The target is the twitching motility protein PilT from Eubacteriales, possibly a single domain of it.

Target sequence: MIHVIMGLKGSGKTKKLIDAINGAVAEAHGDVVCIEYGRKLTYDLSYKVRLVDSQEYGISGSEMLKGFLSGLHAGNFDITNVFIDNLYKTIGTDLAAAEDFVAWCAKFAADNKMEITITISEDPAKASDGMKQYL

Starting nanobody, numbered sequentially along the chain: DVQLVESGGGLVQAGGSLGLSCAASGTISSFNFMGWYRQAPGKQREMVATSATVDTTIYADSAKGRFTISRDNAKNTVYLQMNSLKPEDTAVYYCNYFDLGLSRYAKPYWGQGTQVTVSS

Folding the sequences together gives this model.
């Protein structure tokens, strides 16, 4: 399953993400991975969450991020939950490209029985009908 | 801790080929990414190619079609075959190791770097 949290700065998006991550750790029987841009979430998250800094690792653009997600799954079938914070910082600010990435993730999560949650710093009123189904 | 040893750098003329290798030792997980980044003078370090423990690879656009990453999991070693080299490929190439299996923080480890110089 895939979930999208959209909102501009100050919308409460980060708190919703932190609550969702810590909730998933409490409920999950597998590994929880959070991909963030910069080390911003370290002190707000359960120590059981595996943190990936996309900035430090040099992940940039939709193709690289898709490849990284595919590598995570191929390397560890015990990953049940993936969180991607601040998608625009990693793949750029084009909403249409972000919606295409989300659609890819929806299929990827379904095929691999994962839950993926993505935050996007964008006005949710701009979301297409296709994106709104994940909000 | 993880220690990374790169080799294979050097001087090569444009259009030529060069192979890099990087061996990882120490506390190595069964789930890791190993790969190559490069940094030219005055530029930020950029990803070139990365490979997971299994056959999943990621290439930067600048590397696609010219560079091939491969790995030997038994030796914890990653290789980068660079073909059709161009002067803009001149940089220090760093081996990278990324581990999700052993700690909460998926922290990258870096080698000392190996110089690749492509003459025109």
């Amino acid at each position: 399953m895939i979930h999208v949290i959209m909102g501009l700065k100050g919308s409460g998006k980060t708190k919703k993400l932190i609550d969702a991550i810590n909730g998933a750790v409490a409920e999950a029987h597998g590994d929880v991975v959070c991909i963030e841009y910069g080390r911003k979430l370290t002190y707000d998250l359960s120590y059981k969450v595996r943190l990936v800094d996309s900035q430090e690792y040099g992940i940039s653009g939709s193709e690289m991020l898709k490849g990284f997600l595919s590598g995570l799954h191929a390397g560890n079938f015990d990953i049940t939950n993936v969180f991607i914070d601040n998608l625009y910082k990693t793949i750029g600010t084009d909403l249409a490209a972000a919606e295409d990435f989300v659609a890819w993730c929806a299929k990827f999560a379904a095929d691999n029985k994962m839950e993926i949650t993505i935050t996007i710093s964008e006005d949710p009123a701009k979301a297409s009908d296709g994106m709104k189904q994940y909000l | 801790d993880v220690q990374l040893v790169e080799s294979g750098g050097g001087l090569v003329q444009a259009g030529g080929s060069l192979g890099l290798s990087c061996a990882a030792s120490g506390t190595i997980s069964s789930f890791n990414f190993m790969g190559w980044y490069r940094q030219a003078p005055g530029k930020q370090r950029e990803m070139v190619a990365t490979s997971a423990t299994v056959d999943t690879t990621i290439y930067a656009d600048s590397a696609k079609g010219r560079f091939t990453i491969s790995r030997d999991n038994a030796k914890n070693t990653v290789y980068l075959q660079m073909n059709s080299l161009k002067p803009e490929d001149t940089a220090v190439y760093y081996c990278n190791y990324f581990d999700l299996g052993l700690s909460r923080y998926a922290k990258p480890y870096w080698g000392q770097g190996t110089q690749v110089t492509v003459s025109s």

All structures and binding effects described here are predicted by computation; none has been measured.

## Position 102, CDR3

The first replacement is p.Leu102Tyr. The starting nanobody cannot be placed reliably on the target, so Leu102 has no known partners. The replacement is predicted to make the binder more potent, and this variant becomes the running best. Tyr102 only grazes target Arg50, which hardly explains the gain.

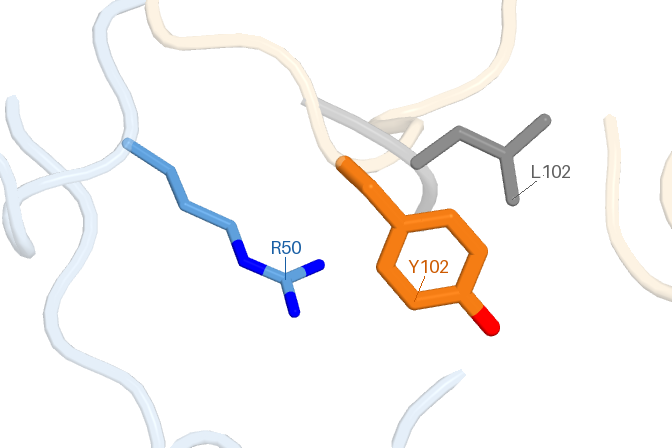
The p.Leu102Tyr replacement beside target Arg50, with the old side chain gray, the new one orange and the target's residues blue. In every panel, a dashed line is a polar contact in that particular model; the discussion ignores those that don't recur across predictions.

## Position 58, CDR2

Binder Ile58 rests against Gly67 in a target helix. Engineered into the running best, p.Ile58His is predicted to loosen binding, and Ile58 stays. The variant has no dependable pose. Glycine leaves a flat patch on a helix, which a nonpolar side chain probably covers better than a polar ring.

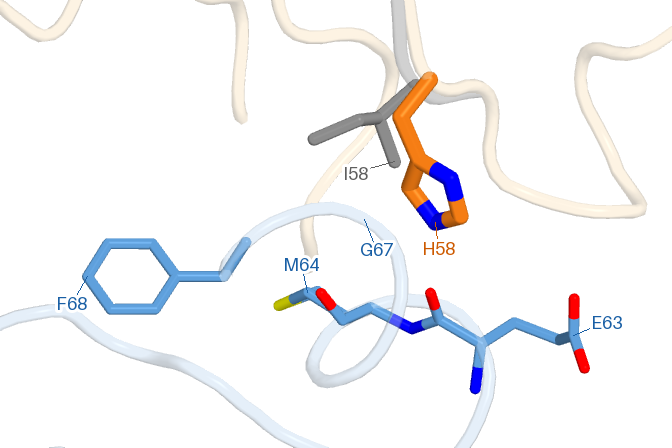
The p.Ile58His variant laid onto the earlier design's pose, near target Glu63, Met64, Gly67 and Phe68.

## Position 33, CDR1

Here p.Phe33Gln is examined, at a ring that lies against target Phe68, Gly71 and Leu72. Predicted binding is greatly diminished, so Phe33 is kept. The model no longer settles on a placement. Glutamine's polar amide is likely a poor substitute for an aromatic ring on this hydrophobic helix face.

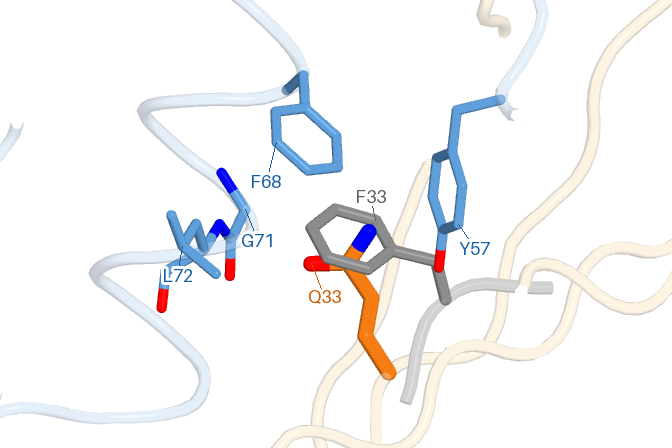
The p.Phe33Gln replacement with target Tyr57, Phe68, Gly71 and Leu72.

## Position 98, CDR3

The replacement p.Phe98Leu alters a binder residue touching target Val52, Tyr57 and Phe68. In the prediction, the variant may well bind more tightly than the running best, and it takes over. Leu98 keeps Tyr57 and Phe68 but releases Val52. Binder Phe31 gains target Asn76 and Ile79, and the Leu100 backbone gains a hydrogen bond to target Arg50, while binder Arg104 loses side-chain packing with Leu51. The smaller residue may let the neighboring loops seat better.

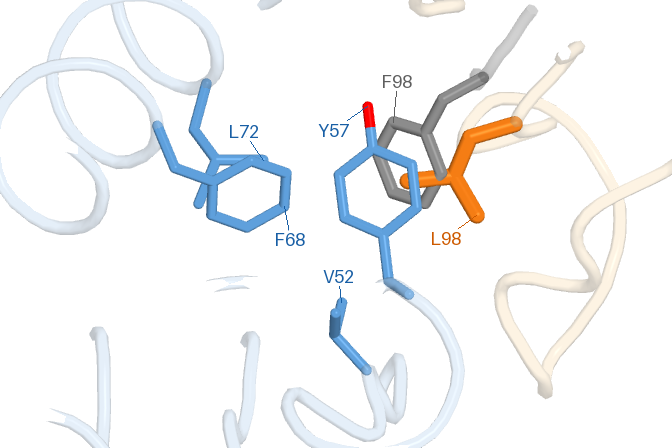
The p.Phe98Leu replacement among target Val52, Tyr57, Phe68 and Leu72.

## Position 100, CDR3

Next is p.Leu100Ile. Binder Leu100 touches target Leu72 and hydrogen-bonds to Arg50 through its backbone. The variant is expected to bind less tightly than the running best and is set aside. Ile100 contacts Phe68 and Leu72, but the bond to Arg50 disappears, as does that from the backbone of binder Ser103. Binder Phe31 trades target Ile79 for Gly71. Branching close to the backbone may distort the loop.

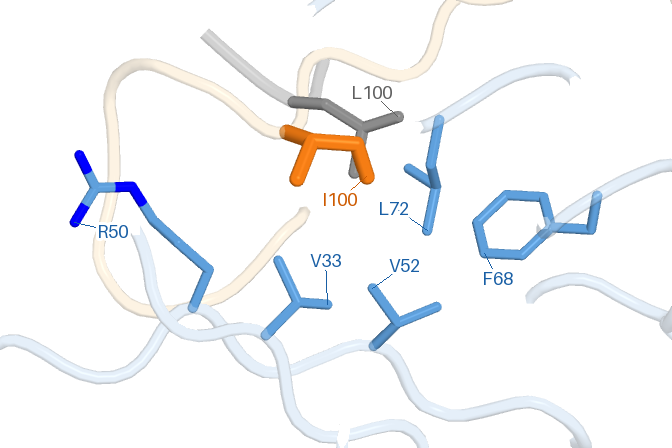
The p.Leu100Ile replacement with target Val33, Arg50, Val52, Phe68 and Leu72.

## Position 31, CDR1

The replacement p.Phe31Ile changes a ring covering target Leu72, Gly75, Asn76 and Ile79, where a helix runs into a loop. It renders the binder far less potent in the model, and Phe31 remains. No trustworthy pose emerges. Isoleucine is also hydrophobic, so the missing ingredient is probably the ring's reach and flat surface.

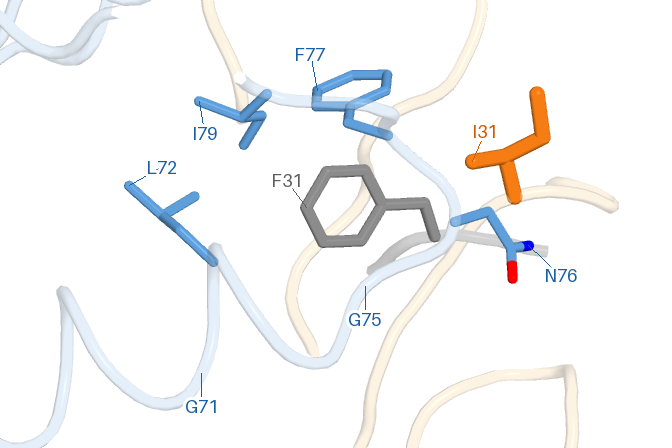
The p.Phe31Ile replacement facing target Gly71, Leu72, Gly75, Asn76, Phe77 and Ile79.

## Position 101, CDR3

Binder Gly101 makes a backbone hydrogen bond to target Arg50. Introduced into the running best, p.Gly101Arg loosens computed binding and is dropped. Arg101 retains that bond but adds no contact, and binder Ser103 loses its own bond to Arg50. The turn may need glycine's flexibility, and a positive charge near Arg50 may be unwelcome.

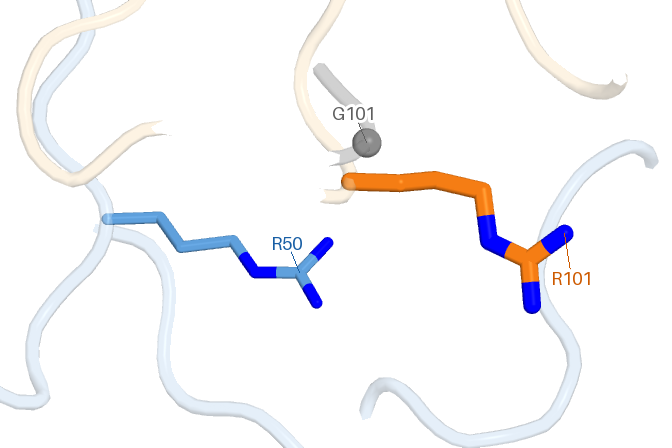
The p.Gly101Arg replacement beside target Arg50.

## Position 96, CDR3

Here p.Asn96Met is examined, at a binder residue that just brushes target Tyr57. Modelled binding is sharply diminished, and Asn96 stays. Met96 sits more fully against Tyr57, yet binder Ser103 loses its backbone bond to Arg50. The contacts do not account for so large a drop, though a longer side chain could disturb the base of CDR3.

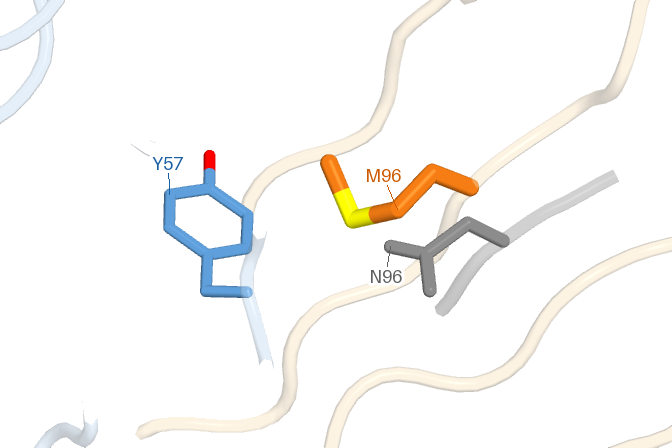
The p.Asn96Met replacement next to target Tyr57.

## Position 96 again

The replacement p.Asn96Arg puts a charged residue in place of the same asparagine, lightly touching target Tyr57. The prediction is that this variant may well bind far less tightly than the running best, so it is discarded. Its placement is uncertain. Methionine and arginine differ in charge but are both long, which suggests that room here is limited.

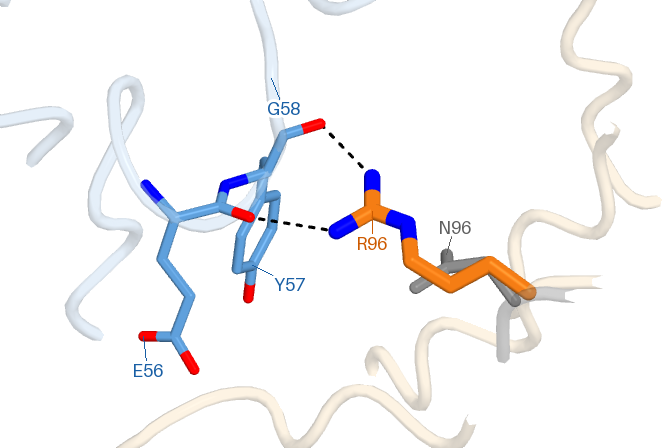
The p.Asn96Arg replacement near target Glu56, Tyr57 and Gly58.

## Position 108, CDR3

Binder Pro108 leans against target Glu56. The p.Pro108Arg variant should, by prediction, bind much less tightly than the running best, and proline is retained. Arg108 hydrogen-bonds to the Glu56 backbone and touches Glu56 and Tyr57. Binder Arg104 gains contact with target Thr42 and Leu51, and Tyr105 bonds to Thr42. However, binder Leu98, Leu100 and Ala106 lose target Phe68, Leu72 and Val52, respectively. Proline's rigidity probably holds CDR3 against this hydrophobic surface, and the new contacts seem not to compensate.

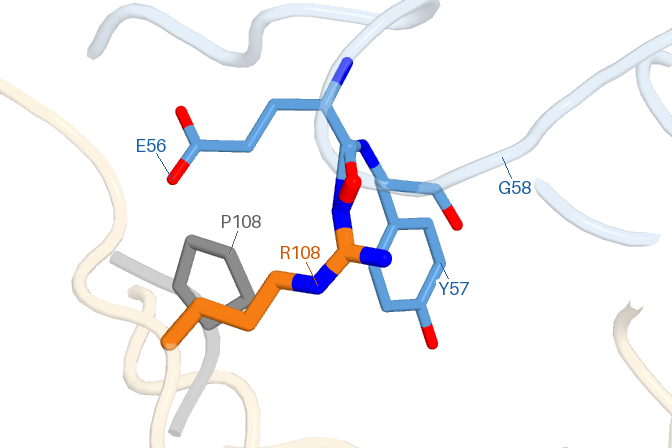
The p.Pro108Arg replacement with target Glu56, Tyr57 and Gly58.

## Position 104, CDR3

The next replacement is p.Arg104His. Binder Arg104 hydrogen-bonds to the backbone of target Thr42, Leu45 and Ser46, touches Tyr47, and pairs backbone to backbone with Leu51. The change is predicted to render the binder more potent, giving a new running best. His104 keeps the pairing, bonds to the Thr42 and Val49 backbones, and nestles against Tyr47, Val49 and Leu51. Binder Asn96 moves closer to Tyr57, and Tyr105 gains a hydrogen bond to Glu56 while releasing Leu51; Ala106 releases Val52. The compact ring may fit better in this design, although the gain could lie in the shifts around it.

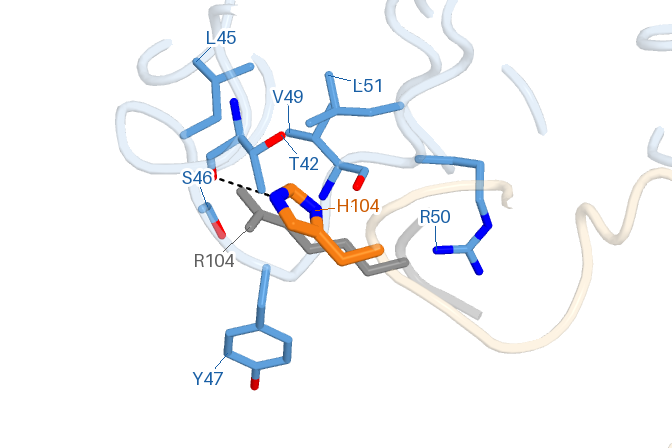
The p.Arg104His replacement among target Thr42, Leu45, Ser46, Tyr47, Val49, Arg50 and Leu51.

## Position 98 again

Binder Leu98 contacts target Tyr57 and Phe68. Built into the running best, p.Leu98Val greatly loosens predicted binding, so leucine stays. The complex can no longer be modelled with confidence. Valine is probably too short to reach these rings, whereas the earlier phenylalanine may have been too bulky.

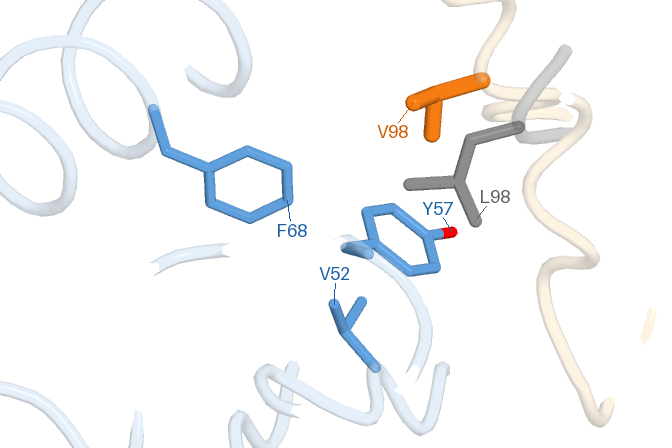
The p.Leu98Val replacement near target Val52, Tyr57 and Phe68.

## Position 52, CDR2

Here p.Ala52Phe is examined, where the binder's methyl group only skims target Gly71. Computed binding is enhanced, and the variant is carried forward. Phe52 spreads across target Tyr57, Met64, Gly67 and Phe68, apparently filling a hydrophobic gap. Binder Thr53 gains Ala74, Thr56 shifts from Ser70 and Gly71 to Gly67, and Tyr105 regains Leu51. Binder His104 loses its bond to Thr42.

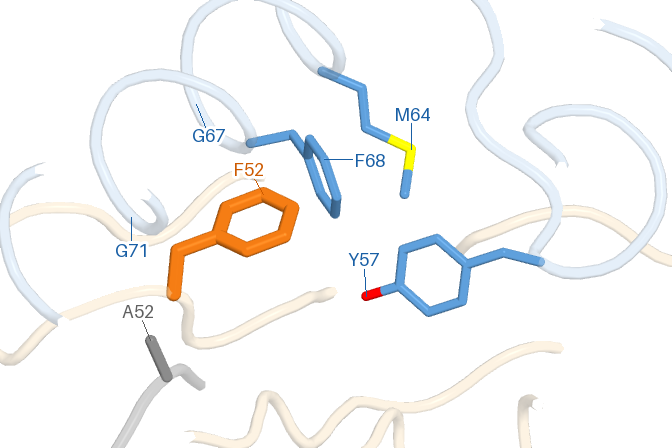
The p.Ala52Phe replacement with target Tyr57, Met64, Gly67, Phe68 and Gly71.

## Position 104 again

The replacement p.His104Arg restores the original residue. Binder His104 now bonds to the backbone of target Tyr47 and Val49, touches Tyr47 and pairs with Leu51. In the model, the variant may well bind about as tightly as the running best, which keeps histidine. Arg104 recovers its bonds to Thr42, Leu45 and Ser46 and preserves the Tyr47 and Leu51 contacts, while binder Tyr105 gains a bond to Thr42. Binder Phe31 loses Ile79, Phe33 loses Leu72, and Ser103 loses its bond to Arg50. These changes may cancel, so histidine's earlier advantage seems to depend on the surrounding design.

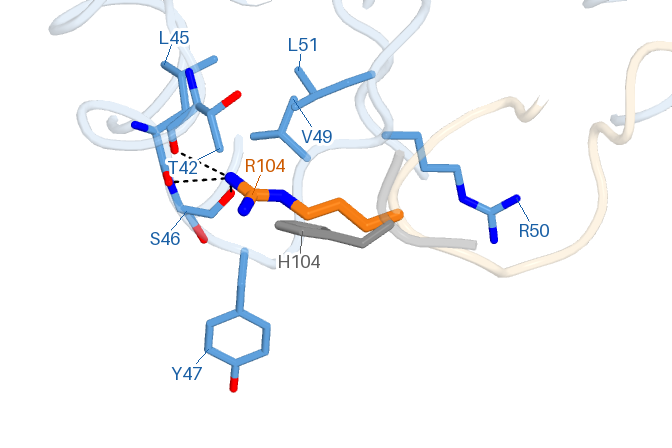
The p.His104Arg replacement among target Thr42, Leu45, Ser46, Tyr47, Val49, Arg50 and Leu51.

## Position 105, CDR3

Binder Tyr105 lies across target Arg39, Leu51 and Asp53 and hydrogen-bonds to Glu56. The p.Tyr105Thr variant is expected to bind far less tightly than the running best and is not adopted. Thr105 makes only glancing contact with Arg39 and Leu51. Although it also has a hydroxyl, it seems too short to reach Glu56 or cover the strand.

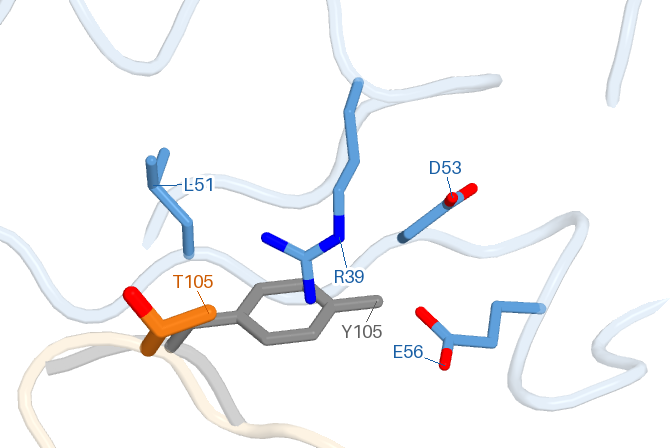
The p.Tyr105Thr replacement with target Arg39, Leu51, Asp53 and Glu56.

## The resulting design

The best design overall carries p.Ala52Phe, p.Phe98Leu, p.Leu102Tyr and p.Arg104His. It has a confidently modelled interface and is predicted to bind far better than the starting nanobody.

Final sequence: DVQLVESGGGLVQAGGSLGLSCAASGTISSFNFMGWYRQAPGKQREMVATSFTVDTTIYADSAKGRFTISRDNAKNTVYLQMNSLKPEDTAVYYCNYLDLGYSHYAKPYWGQGTQVTVSS

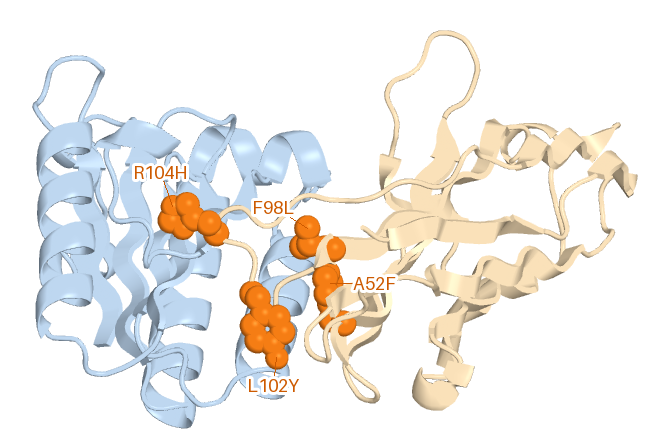
The whole final complex, with the target pale blue, the binder pale orange and the side chains that differ from the start as orange spheres.

## What this target wants

The predictions favor hydrophobic cover for target Tyr57 and the helix face from Met64 to Gly75. On the binder, that means aromatic rings at 31, 33 and 52, leucine at 98 and 100, and nonpolar isoleucine at 58. Framework Tyr37 and Met47 also contact the target, at the Tyr57 backbone and Met64 respectively, but neither has been varied.

They also favor a CDR3 shaped to follow the target's strand. The backbones of binder Leu100, Gly101 and Ser103 bond to target Arg50, while those of His104 and Ala106 pair with Leu51. Compact Asn96, flexible Gly101 and rigid Pro108 probably support this shape. Position 105 prefers tyrosine, which reaches target Glu56, and position 104 accepts histidine or arginine, both able to bond to the target's backbone. Tyrosine is favored over leucine at 102, for reasons the contacts leave unclear.

The predictions disfavor polar residues at binder positions 33 and 58, smaller side chains at 31 and 105, long ones at 96, and arginine at 101 or 108. Even the similar-looking valine at 98 and isoleucine at 100 fare worse than leucine. A new local contact appears to be worth little if it pulls the rest of CDR3 out of place.